# Side-chain substitutions in a minibinder against a rhodanese-like domain

The target is thiosulfate sulfurtransferase/rhodanese-like domain-containing protein 3 from Comatulida: MTTCEKEQQNSGIIRYDELRKLVNEDRVHLIDVRSNEEVKNSGKIGKATVIPVATINDALQLPEKEFTHRYGITKPSFDDDRLVFSCTAGVRCKTAWETARELGFTKSRYYEGSWREWAAKENLN

The starting binder is a 64-residue miniprotein: NQEEEMKLMTEAENLYMFRHNVRKAAKRGDYRRMAEYFRLFRRYIKDKEKLKEIIREVLEELSQ

The predicted pose of the binder on its target:
């Protein structure tokens, strides 16, 4: 196993190239854990659902129907390998990812580059 | 980087992040890391007594 594969397997990080592909194919449950105001001001990656980091623990524990009512998307299942967290610079989404893993979402990942990297590579600045 | 994102966060978000990080460090018995988080977050949190309270609450939770 190469060093790159080992780091990917152990870290839960998804990188820009893979995420871009999944976003374009509509094959990702992307959660943006920035504040609603930040997203309103900057935009967001693809069809990301905004769930601020301070509410993520409670949100992921909601019954499926209440989650859907509040956020407008199907609640991710525990084995969902399409679940990805993003923020501005990789800090809040790593926390959200750690929280999600403790709650049983063990296949989830986080996009470390987050909005800053995405906006730069997509020329959205 | 850590501080760049913290500047964008509200005090409530910084308090949440502080609690999360301190709890993780405390579970591993890494009290040096807890002190590092205290020093970092006190630069962004006006209510320093709240940070101390969070540490006490986390340690109490883990002792049960």
């Amino acid at each position: 196993m190469t060093t790159c594969e080992k780091e990917q397997q152990n870290s839960g990080i998804i990188r820009y190239d893979e995420l871009r592909k999944l976003v374009n194919e509509d094959r990702v449950h992307l959660i943006d854990v920035r504040s609603n105001e930040e997203v309103k001001n900057s935009g967001k990656i693809g069809k990301a659902t905004v769930i601020p980091v301070a509410t993520i623990n409670d949100a992921l524990q909601l019954p499926e129907k209440e989650f859907t009512h509040r956020y407008g998307i199907t609640k991710p299942s525990f084995d969902d390998d399409r679940l990805v967290f993003s923020c501005t610079a990789g800090v809040r989404c790593k926390t959200a990812w750690e929280t999600a893993r403790e709650l049983g979402f063990t296949k989830s990942r986080y996009y470390e580059g987050s909005w800053r990297e995405w906006a730069a590579k997509e020329n959205l600045n | 980087n850590q501080e760049e994102e913290m500047k964008l966060m509200t005090e409530a978000e910084n308090l949440y992040m502080f609690r999360h990080n301190v709890r993780k460090a405390a579970k591993r018995g890494d009290y040096r890391r807890m002190a590092e988080y205290f020093r970092l977050f006190r630069r962004y949190i006006k209510d320093k007594e709240k940070l101390k309270e969070i540490i006490r609450e986390v340690l109490e939770e883990l002792s049960q």

On the target, a loop from C87 to G90 leads into a helix bearing V91, R92, T95, E98 and E102. Nearby lie V53, A54, I56 and N57, with E38 and R116 flanking the site. The binder engages it mainly through its first and second helices. Every structure and binding outcome here comes from computation rather than experiment.

## E13D, Y16F, N21E and L62V

In the binder's second helix, E13 forms a salt bridge with target R92 but lies near target E38, Y16 rests on target V53 and A54, and N21 grazes target T95. L62, in the fourth helix, has no steady target contact. This variant's predicted affinity is higher than that of the starting design, and it becomes the running best.

F16 extends its packing to target I56, N57 and T95, while D13 meets target V53 and hydrogen-bonds to the A54 backbone. E21 sits near the like-charged target E98, V62 stays away, and binder Q2 gains contact with target V91. Shedding the hydroxyl may let the ring settle against nonpolar surface, but no substitution can be credited separately.

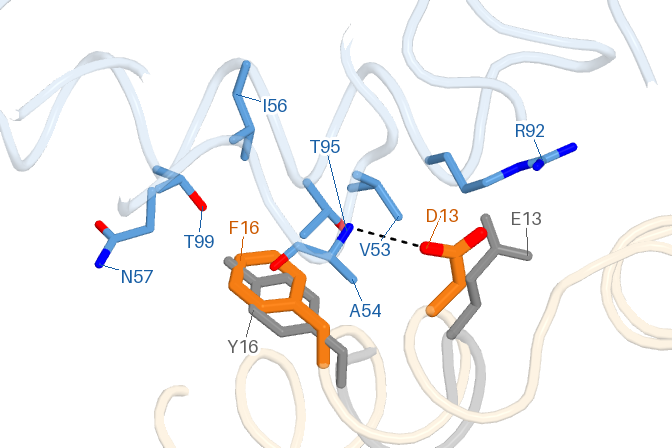
Y16F and E13D near target V53, A54, I56, N57, R92 and T95, with old side chains gray, new ones orange and target residues blue. Dashes in these pictures mark polar contacts in a single prediction; only those that persist from model to model count as bonds in the text.

## F16I and M17S

Binder F16 covers the target's V53 patch, and its neighbor M17 lies against target V53, V91, R92 and T95. Together, the substitutions greatly weaken the predicted interaction.

No reliable bound arrangement emerges. Exchanging an aromatic ring and a long thioether for smaller groups plausibly removes too much nonpolar contact at once.

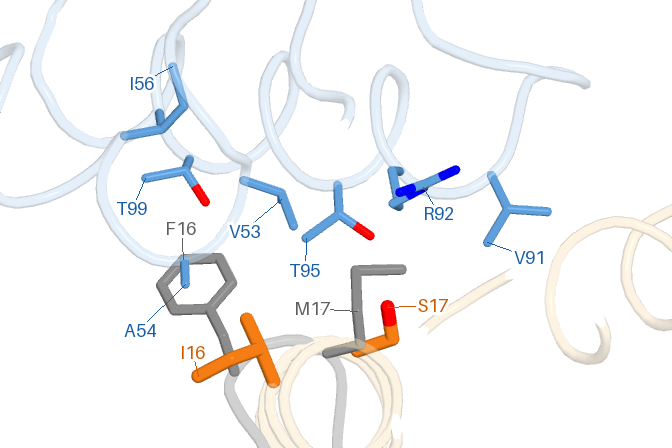
F16I and M17S with target V53, A54, I56, V91, R92 and T95.

## A12M and K24N

In the second helix, binder A12 just reaches target A54, while K24 packs against target E98 and forms a salt bridge with it. Judged against the running best, this variant's modelled hold is looser.

M12 now packs on target A54, and binder H20 on target E98, but N24 only brushes target E98 and E102. The added packing may not repay the lost salt bridge, although methionine could carry its own cost.

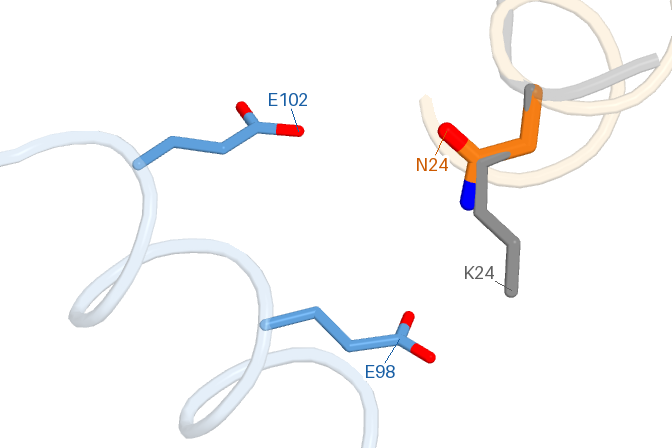
K24N beside target E98 and E102.

## R39N

Binder R39, in the third helix, makes no lasting contact with the target. R39N probably makes no real difference to predicted binding, and it is not kept.

N39 is equally remote, which fits the indifference to its charge.

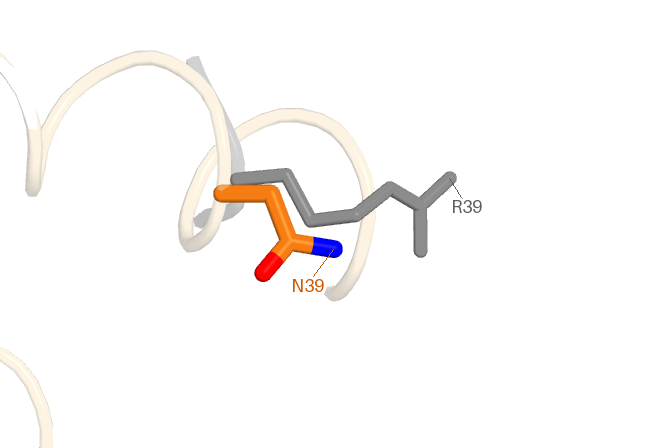
R39N, with no target residue near enough to draw.

## E4R and F16M

Binder E4, in the first helix, pairs with target R116, and F16 spans target V53, A54, I56, N57 and T95. Built from the running best, this variant is predicted to be the weaker binder.

R4 places a positive charge beside target R116. M16 retains target V53, A54 and T95 but loses I56 and N57. Repulsion, reduced coverage or both could explain the decline.

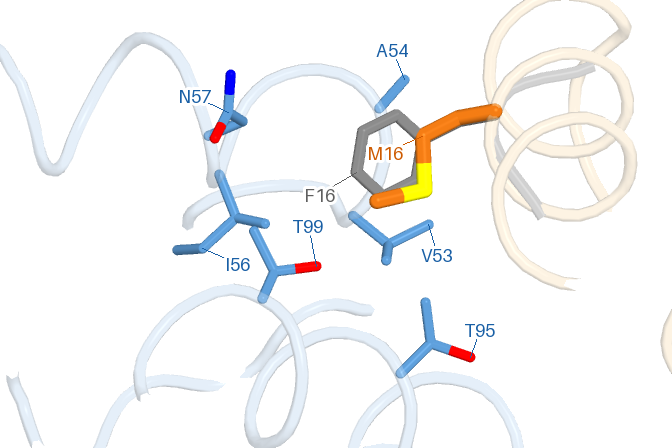
F16M with target V53, A54, I56, N57 and T95.

## L8W and A12I

Binder L8, in the first helix, lightly touches target E38, as A12 does target A54. The variant's computed affinity is far lower than that of the running best.

Its placement on the target is too uncertain to assign contacts. Both substitutions add bulk close to the target, so crowding is a possible cause.

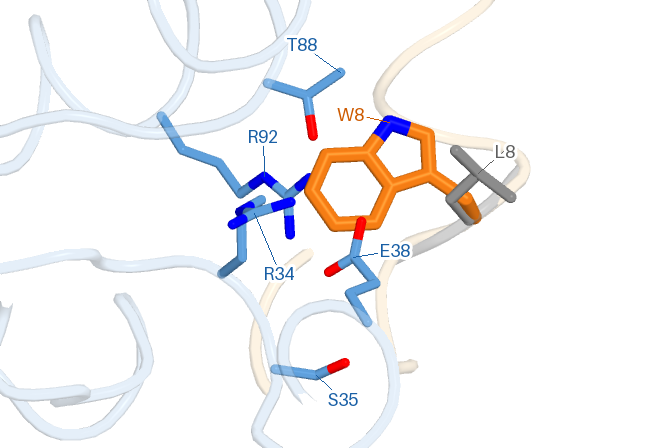
L8W, laid onto the earlier design's pose, near target R34, S35, E38, T88 and R92.

## M34I

Binder M34 belongs to the third helix and has no steady target contact. M34I strengthens the predicted interaction and joins the running best.

I34 also stays off the target, and the only new proximity is between the like charges of binder D13 and target E38. The contacts do not explain the gain.

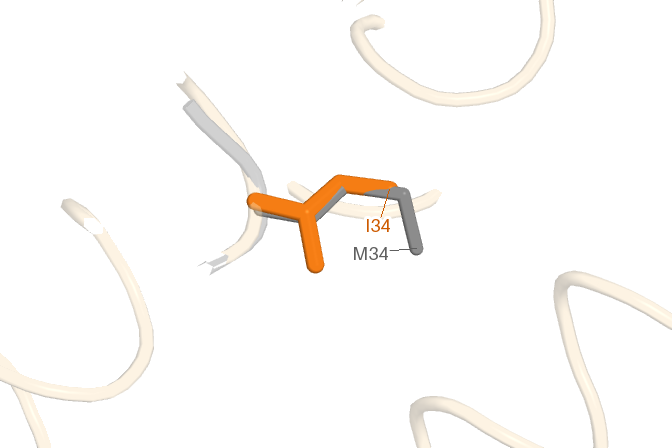
M34I, with no target residue within drawing range.

## K27R

Binder K27, late in the second helix, does not consistently reach the target. With K27R, the modelled hold is neither firmer nor looser, so lysine stays.

R27 does form a salt bridge with target E102. An ion pair at the rim may earn little because water already solvates both charges well.

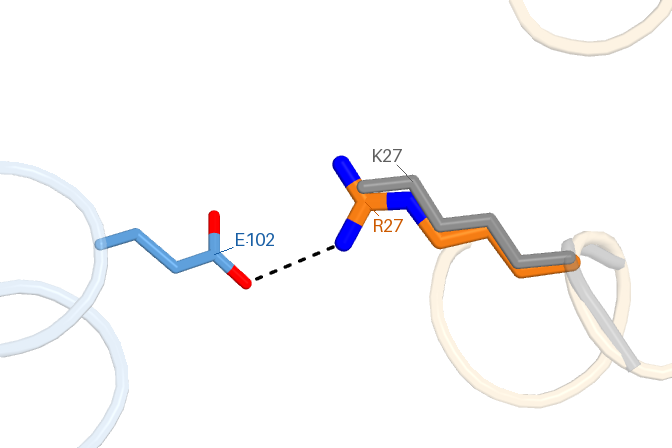
K27R beside target E102.

## Q2E and A12V

Binder Q2, at the start of the first helix, skims target V91, and A12 skims target A54. The pair of substitutions probably impairs binding, according to the prediction.

E2 packs against target V91, and V12 still only grazes A54. Binder F16 loses target I56, while D13 moves away from target E38. A branched side chain at position 12 may nudge the helix, though its effect cannot be separated from that of Q2E.

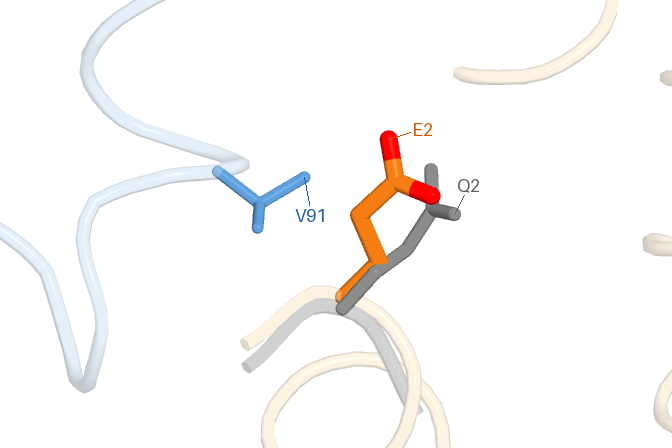
Q2E beside target V91.

## Q2L, E4D, A12S and K24L

Binder Q2 and A12 make light contacts with target V91 and A54, while E4 and K24 form salt bridges with target R116 and E98, respectively. This variant is predicted to be a much weaker binder than the running best.

L2 and S12 remain marginal, D4 disengages, and L24 only brushes target E98 and E102. Binder E5 also loses its packing on target C87 and T88 and its hydrogen bond to the T88 backbone. New contacts from binder H20 to target E98 and binder K27 to target E102 apparently cannot offset the broken salt bridges and loosened loop.

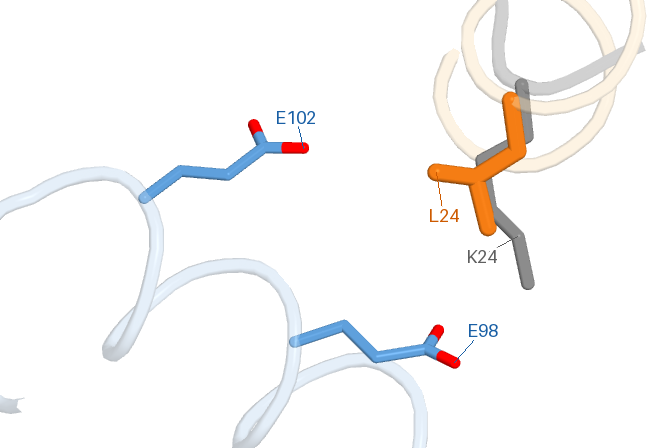
K24L beside target E98 and E102.

## F16N

Binder F16 lies across target V53, A54, I56, N57 and T95. With F16N, predicted affinity falls far below that of the running best.

N16 keeps only target A54, and binder M17 loses target V53. This substitution isolates the position: a small polar amide seems unable to replace a broad nonpolar ring, consistent with the declines in the variants carrying isoleucine or methionine here.

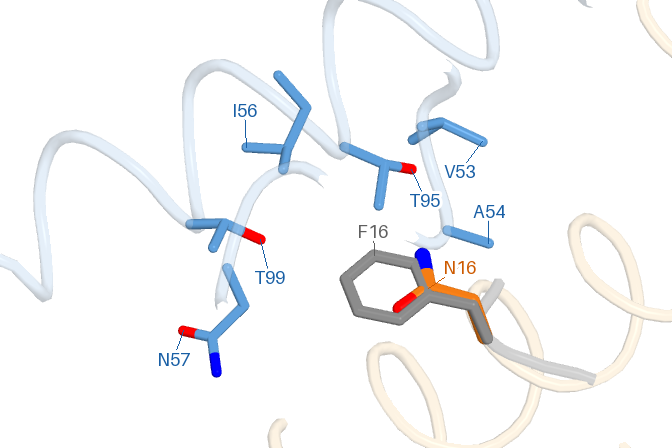
F16N with target V53, A54, I56, N57 and T95.

## M17V and K46P

Binder M17 contacts target V53, V91, R92 and T95, whereas K46 sits in a loop without steady target contact. These substitutions strengthen the computed interaction, and both enter the running best.

V17 packs only against target T95, P46 remains apart, and binder D13 gains packing on target R92. Valine may leave room for that approach, or proline may stiffen the binder's loop; neither is tested alone.

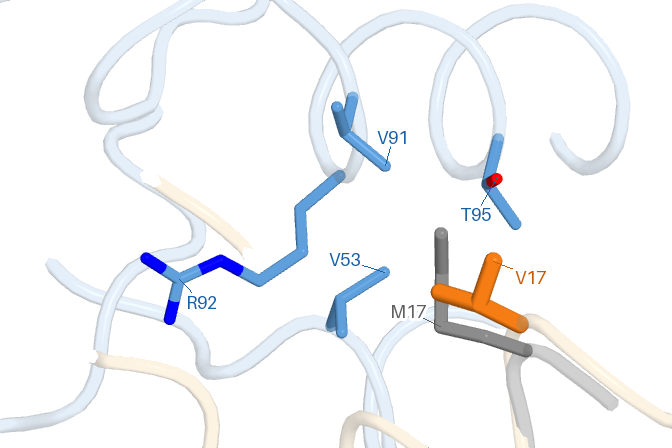
M17V with target V53, V91, R92 and T95.

## E5D

Binder E5, in the first helix, packs against target C87, T88, A89, V91 and R92. It hydrogen-bonds to the target backbone from A89 through R92 and forms a salt bridge with R92. With E5D, the modelled hold is much looser than that of the running best.

D5 keeps the salt bridge and packing on target A89 and V91, but loses the backbone hydrogen bonds. Binder D13 gains one to target A54. Aspartate has the same charge but is one methylene shorter, which suggests that the carboxylate must reach the loop's backbone amides.

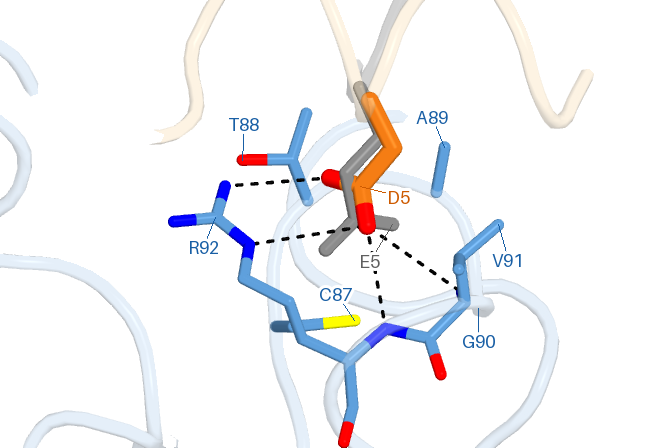
E5D at the target segment from C87 to R92.

## E5D and E21N

Binder E5 is seated in the target loop, and E21 lies near the like-charged target E98. The combination probably impairs binding severely, as modelled.

N21 has no steady contact, while D5 again keeps the salt bridge to target R92 without the backbone bonds. Binder D13 again bonds to target A54. Any relief of repulsion appears too small to compensate.

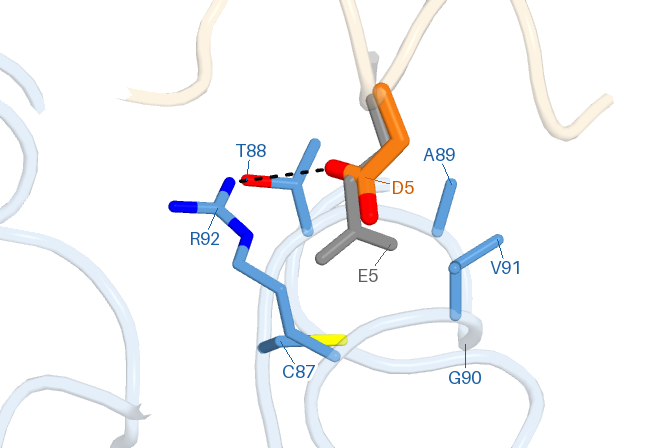
E5D with target C87, T88, A89, G90, V91 and R92.

## E4D and E5D

Binder E4 packs and pairs with target R116, and E5 grips the target loop. Compared with the running best, this variant is expected to be a far weaker binder.

D4 scarcely reaches target R116, and D5 retains only A89 packing and the R92 salt bridge. Binder D13 once more gains its bond to target A54. Both acids seem too short, though E5D alone already causes a large predicted loss.

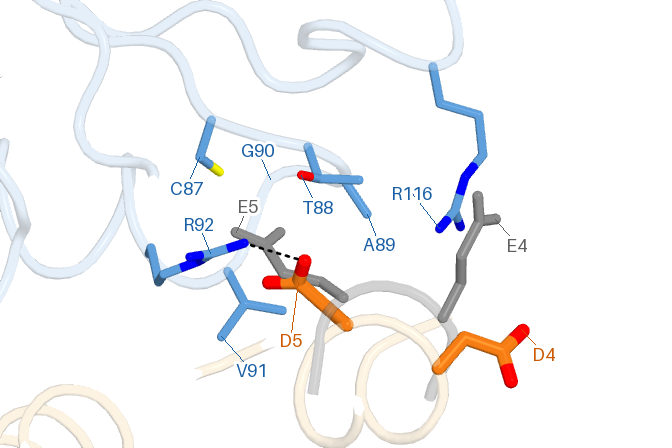
E4D and E5D with target R116 and the segment from C87 to R92.

## E5T, L8K, D13Y and E21Q

Binder E5 occupies the target loop, L8 rests on target T88, D13 packs against target V53 and pairs with R92, and E21 lies near target E98. This variant's predicted affinity is far lower than that of the running best.

No dependable pose is found. Both acidic partners of target R92 disappear and a lysine arrives nearby, plausibly undoing the charge match, but individual effects are unresolved.

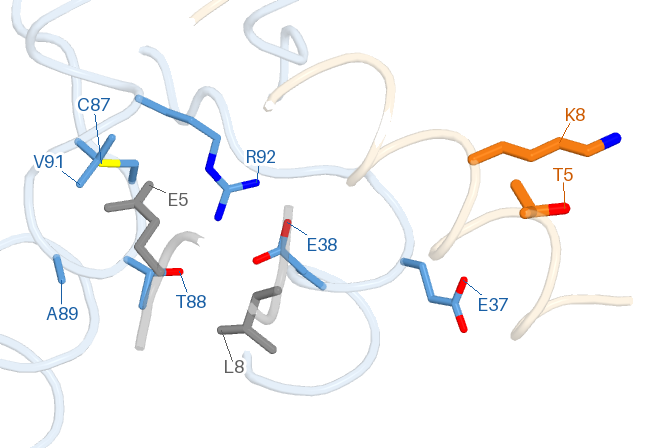
E5T and L8K, laid onto the earlier design's pose, near target E38, C87, T88, A89, V91 and R92.

## What the target asks of a binder

The best design overall carries E13D, Y16F, M17V, N21E, M34I, K46P and L62V: NQEEEMKLMTEADNLFVFRHEVRKAAKRGDYRRIAEYFRLFRRYIPDKEKLKEIIREVLEEVSQ

Its modelled interface is confident, and it is predicted to bind far better than the start.

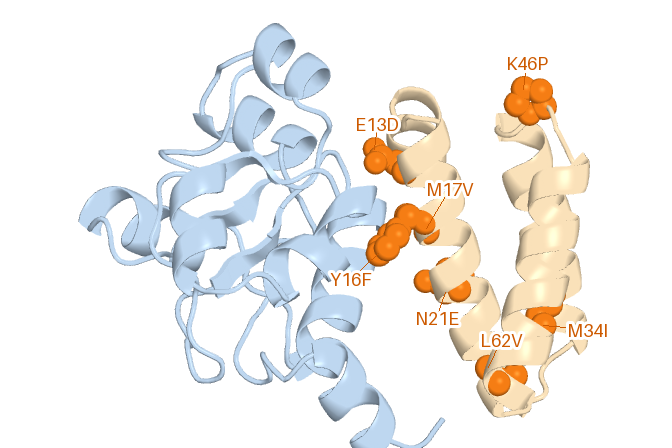
The whole final complex, with the target pale blue, the binder pale orange and side chains that differ from the start as orange spheres.

The predictions most clearly favor glutamate at binder position 5, long enough to hydrogen-bond to the target backbone from A89 to R92, and phenylalanine at position 16, covering the surface around target V53. Shortening the former or making the latter small and polar is very costly.

Evidence from combined substitutions also favors keeping binder E4 opposite target R116, D13 near R92, and K24 opposite E98, with a modest nonpolar residue such as valine at position 17. It argues against replacing A12, adding bulk or positive charge at position 8, or facing target R116 with another arginine. An extra salt bridge at the rim brings no clear predicted gain.